# Substitutions in a minibinder against adenosylcobinamide kinase

The target was adenosylcobinamide kinase from *Berryella wangjianweii*.

Target sequence (possibly a single domain): MIAFVTGGAASGKSMLAERIAASHPGPRVYLATMRAEGAEALARIERHRLQRVHAHFTLVERPCGVDDAALPADAAQGCVLLEDLGNLVANEMFPADGPPRDADETADTVTRQVVALERRCALLVVVSPEAGAGTVEPGSPTEAYLRALGTCACRVAARATEAHLCVAGASICLKGAPR

Starting binder sequence: MEELIEELWEKYKELIEDYEENGYDFGDEEIVEKVREDIRELVEEFAKENDVPEELQDDFLSAVMFFFNFWLEERNR

All structures and binding effects reported here came from computational prediction, not from experiments.

## Binder position 66 and the N-terminus

The first design combined E2A and F66M. In the starting binder, E2 in helix 1 grazed target A170, while F66 in helix 3 lay against a largely nonpolar patch formed by target F4, T6, A153, C154 and L174. Predicted binding was reduced, and the binder could not be placed reliably. Flexible methionine may have filled the patch less well than a flat ring, although E2A could also have contributed.

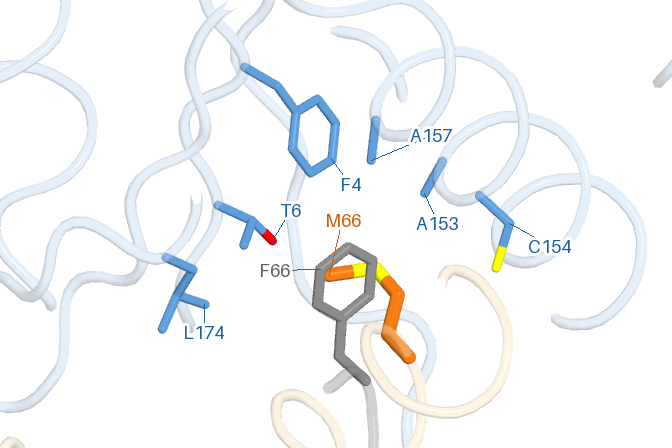
F66M is shown near target F4, T6, A153, C154 and L174, with the old side chain in gray, the new one in orange and target residues in blue. Each close-up shows one of several predicted models, with close polar atoms joined by dashes; the discussion ignores those that don't recur across predictions.

The starting binder remained the parent, meaning the best design so far and the basis for the next substitutions. M1K and F66I replaced the terminal methionine, which touched target A168, and the same phenylalanine. The pair was predicted to destabilize the complex, and no dependable binding mode emerged. Both a charge at a nonpolar contact and a shorter, branched side chain at position 66 were plausible causes.

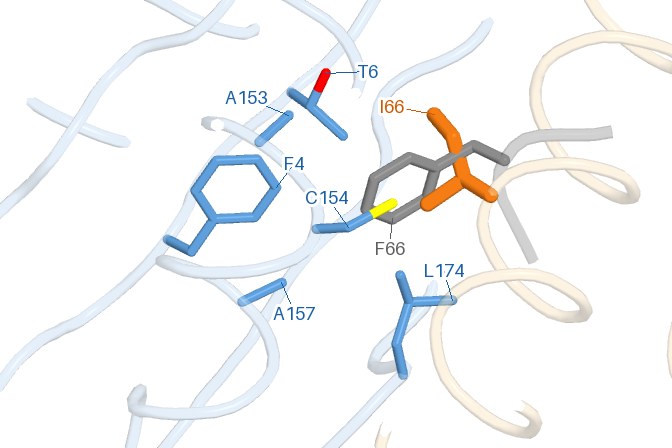
F66I is shown with target F4, T6, A153, C154 and L174.

F66Y alone added a hydroxyl to the ring that lay on this patch. The predicted effect was negative, again with an uncertain binder position. Aromatic character was apparently insufficient, perhaps because the site lacked room or a hydrogen-bonding partner for the hydroxyl.

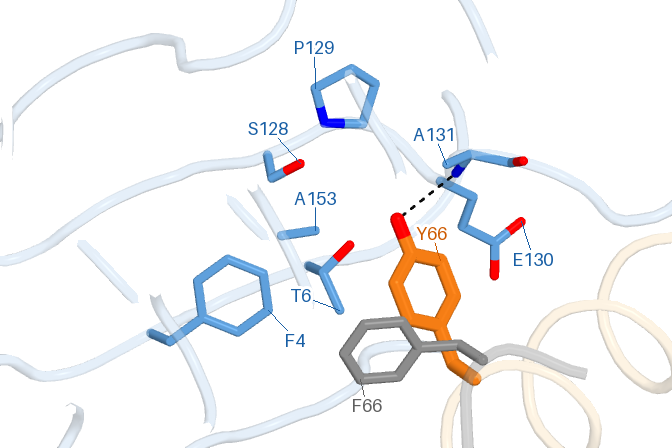
F66Y is shown with target F4, T6, E130, A131 and A153.

## Contacts around target E130 and L174

D59L and F67G altered two helix 3 residues. D59 sat near the like charge of target E130, and F67 rested on target L174. The combination was predicted to be neutral, and the parent was retained. L59 only brushed target E130 and V167, and G67 made no lasting contact. Binder S62 left target E130, while binder E2, F70 and E73 gained contacts with target A170, L174 and C154, respectively. Relief of charge repulsion may have offset the loss of the ring.

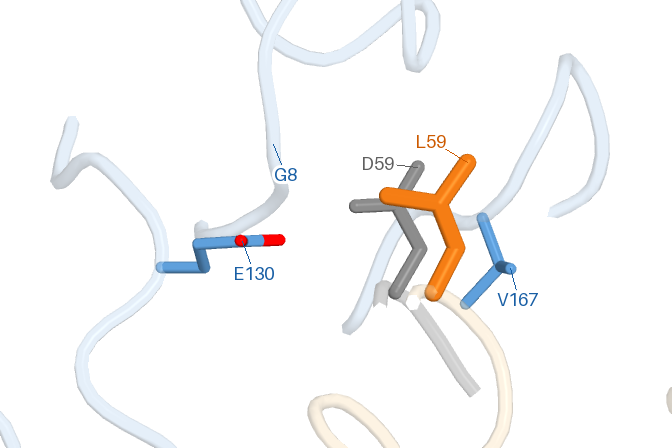
D59L is shown with target G8, E130 and V167.

The next design carried W9Y and D59R. W9 in helix 1 had contacted target I172, and D59 still faced the target's acidic E130. These substitutions were expected to enhance affinity greatly, and the design became the parent. R59 lay along target E130 and formed a salt bridge with it, while Y9 reached both I172 and L174. Binder M1 and E2 also settled on target A170, and F66 extended to target L165. Turning repulsion into attraction offered a likely explanation, but the contribution of Y9 could not be separated.

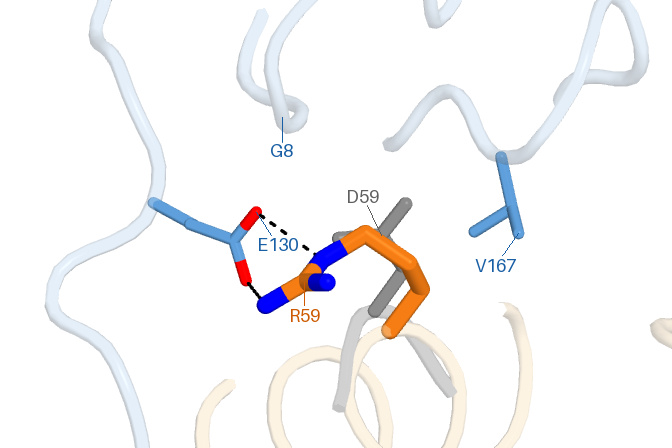
D59R is shown with target G8, E130 and V167.

Y9R and E74P replaced the tyrosine on target I172 and L174 and a helix 3 glutamate that formed a salt bridge with target K175. Relative to the new parent, the pair was predicted to be deleterious. R9 exchanged its nonpolar contacts for a hydrogen bond to the backbone of target C173, and P74 had no persistent partner. Binder F66 also lost target A153, C154 and L165. The missing ring, the broken salt bridge or distortion of the helix by proline could each have been responsible.

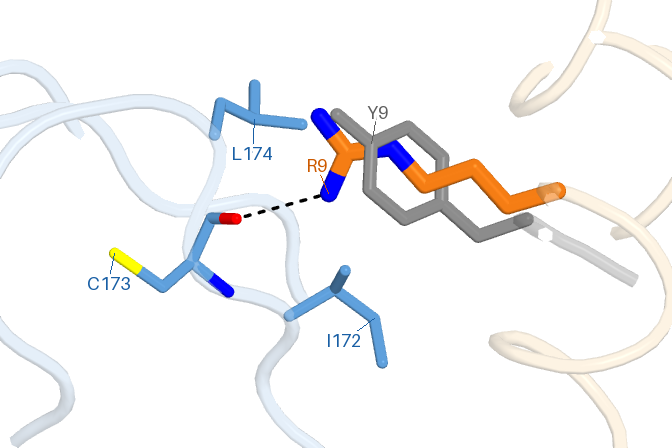
Y9R is shown with target I172, C173 and L174.

## The nonpolar patch under helix 3

F66L changed only the phenylalanine, which now contacted target F4, T6, A153, C154, L165 and L174. Predicted binding was sharply reduced, and the binder had no well-defined placement. Because leucine is also hydrophobic, the result suggested that the patch required the size and flat shape of the ring.

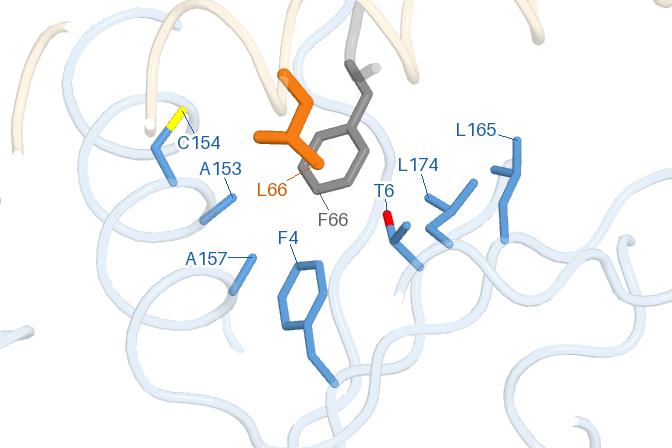
F66L is shown with target F4, T6, A153, C154, L165 and L174.

F66Y was then combined with E73A, pairing the added hydroxyl with truncation of a glutamate that lay against target C154 and R155. The design was predicted to destabilize the complex severely, and its binding mode was unresolved. The earlier result for F66Y alone made tyrosine a likely contributor, leaving the role of E73A unknown.

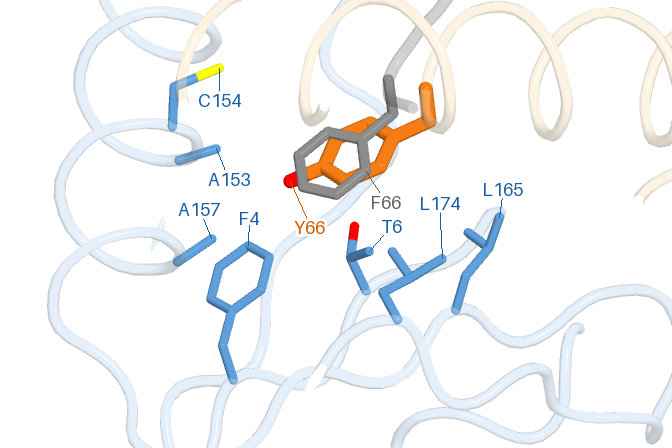
F66Y is shown with target F4, T6, A153, C154, L165 and L174.

## Helix 1 and binder position 59

E2Q replaced the glutamate resting on target A170 with its neutral amide counterpart. The predicted effect was strongly positive, and Q2 was carried forward. Glutamine kept the A170 contact and added a hydrogen bond to the backbone of target S171, while binder F67 gained contact with target I172. Unlike a carboxylate, an amide can donate a hydrogen bond, which probably suited this stretch of target strand.

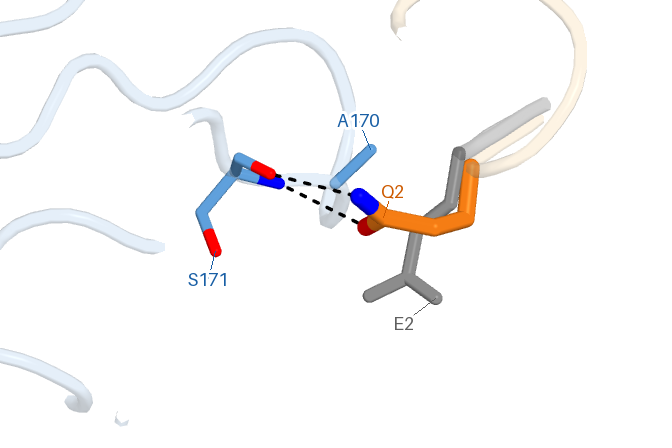
E2Q is shown with target A170 and S171.

R59I substituted a branched hydrocarbon for the arginine paired with target E130. This was expected to reduce affinity substantially. I59 made only marginal contact with target V167. Binder S62 lost its hydrogen bond to target E130 and its contact with G132, and A63 separated from target L165, although I5 gained target A170. The salt bridge therefore appeared to help position the neighboring part of helix 3, a role that simply lacking a negative charge did not fulfill.

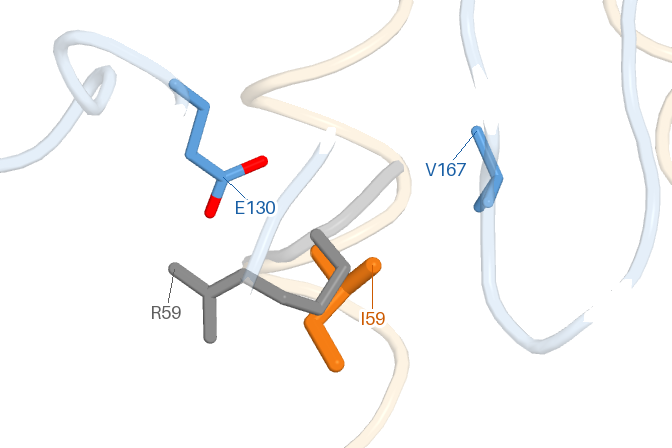
R59I is shown with target E130 and V167.

I5L exchanged the helix 1 isoleucine on target V167 and I172 for its isomer. The substitution was predicted to be beneficial and was incorporated into the parent. L5 retained both contacts and also reached target A170 and S171, although binder E6 lost touch with target I172. Branching farther from the backbone probably let leucine spread more fully over this surface.

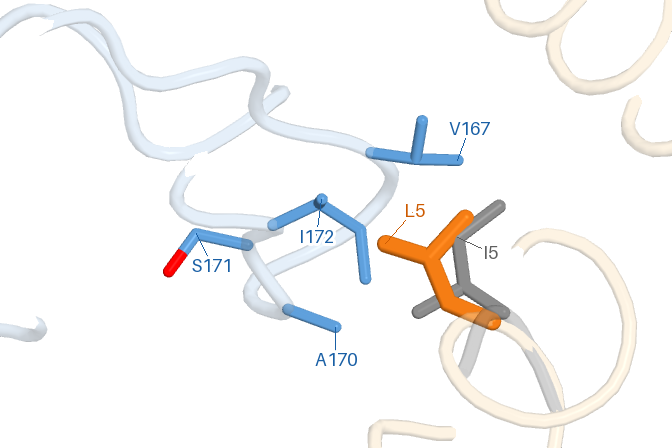
I5L is shown with target V167, A170, S171 and I172.

L8I made the reverse exchange at a helix 1 position with no consistent target contact. Predicted binding was essentially unchanged, so L8 was kept. I8 likewise stayed off the target. Binder E6 regained target I172, whereas F60 and F67 lost target V167 and I172, respectively. A conservative change outside the interface seemed to be tolerated despite these shifts.

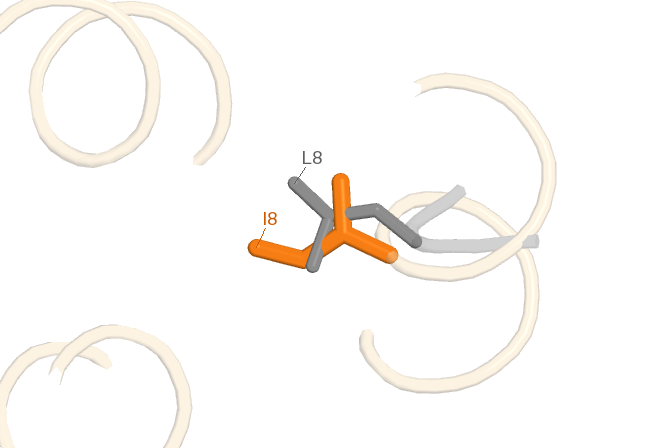
L8I is shown with no target residue close enough to be drawn.

L5V and E73L shortened the side chain spanning target V167, A170, S171 and I172 and removed the charge beside target C154 and R155. The pair was predicted to be highly deleterious. V5 no longer reached S171, and L73 touched C154 and A158 but not R155. Binder M1 lost target A170, and F70 and R77 both lost target A158. Valine may have been too short, or the acid near the target's arginine may have mattered; the design did not distinguish these explanations.

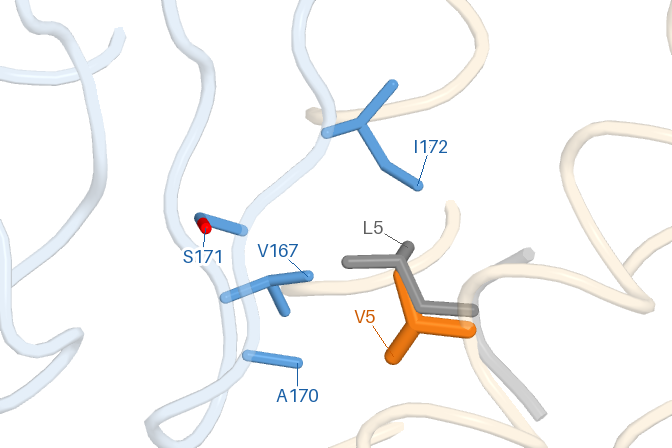
L5V is shown with target V167, A170, S171 and I172.

## Helix 3 beside target L165 and C154

Y12F and A63G removed a hydroxyl from a helix 1 residue with no stable target contact and the methyl group that touched target L165. A large reduction in affinity was predicted. F12 remained off the target, and G63 scarcely met L165. Binder F66 and F67 both lost that leucine, and F67 also lost target I172. Glycine may have left a gap and loosened the helix, although an effect of Y12F on the binder's own fold could not be excluded.

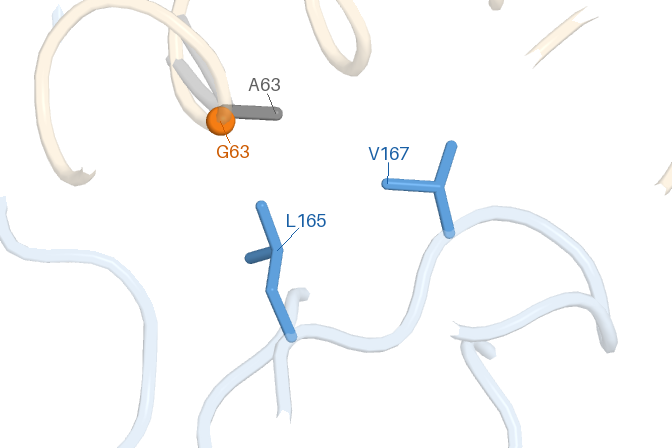
A63G is shown with target L165 and V167.

A63G was also paired with N69L, so the same methyl group was removed along with an asparagine that lightly touched target C154. The predicted effect was negative. L69 lay against target G150 and C154, and binder F66 and F70 gained target A131 and C154, respectively. However, G63 again barely reached target L165, binder Y9 and L61 lost target L174 and A133, and the hydrogen bond from S62 to target E130 disappeared. Glycine was common to both designs and was thus a plausible cause, though it was never tested alone.

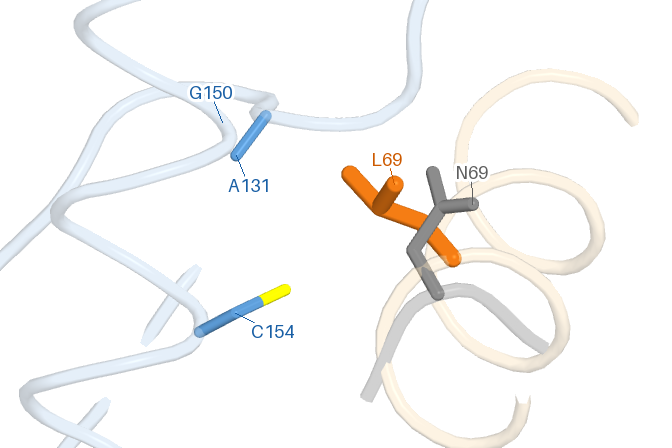
N69L is shown with target A131, G150 and C154.

## The assembled interface

The best design carried E2Q, I5L, W9Y and D59R. Its interface was modeled with confidence, and its predicted binding was greatly improved over that of the starting binder.

Final binder sequence: MQELLEELYEKYKELIEDYEENGYDFGDEEIVEKVREDIRELVEEFAKENDVPEELQDRFLSAVMFFFNFWLEERNR

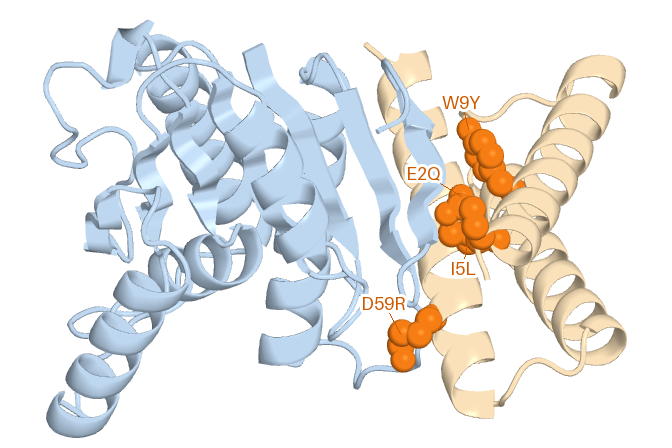
The final complex is shown with the target in pale blue, the binder in pale orange and side chains that differ from the start as orange spheres.

The predictions favored phenylalanine at binder position 66, on the patch around target F4, A153 and L174, and arginine at position 59, paired with target E130. Along target V167 to L174, they favored a hydrogen-bond-donating glutamine at position 2 and leucine at position 5, with an aromatic residue retained at position 9. A63, F67 and F70 supplied further nonpolar contacts, while E73 and E74 lay beside target R155 and K175, although none of these binder residues was varied alone.

The clearest changes to avoid were leucine or tyrosine at position 66 and isoleucine in place of R59. Methionine or isoleucine at 66, glycine at 63, valine at 5, arginine at 9, leucine at 73 and proline at 74 were disfavored only in combinations, so the predicted case against each was less certain.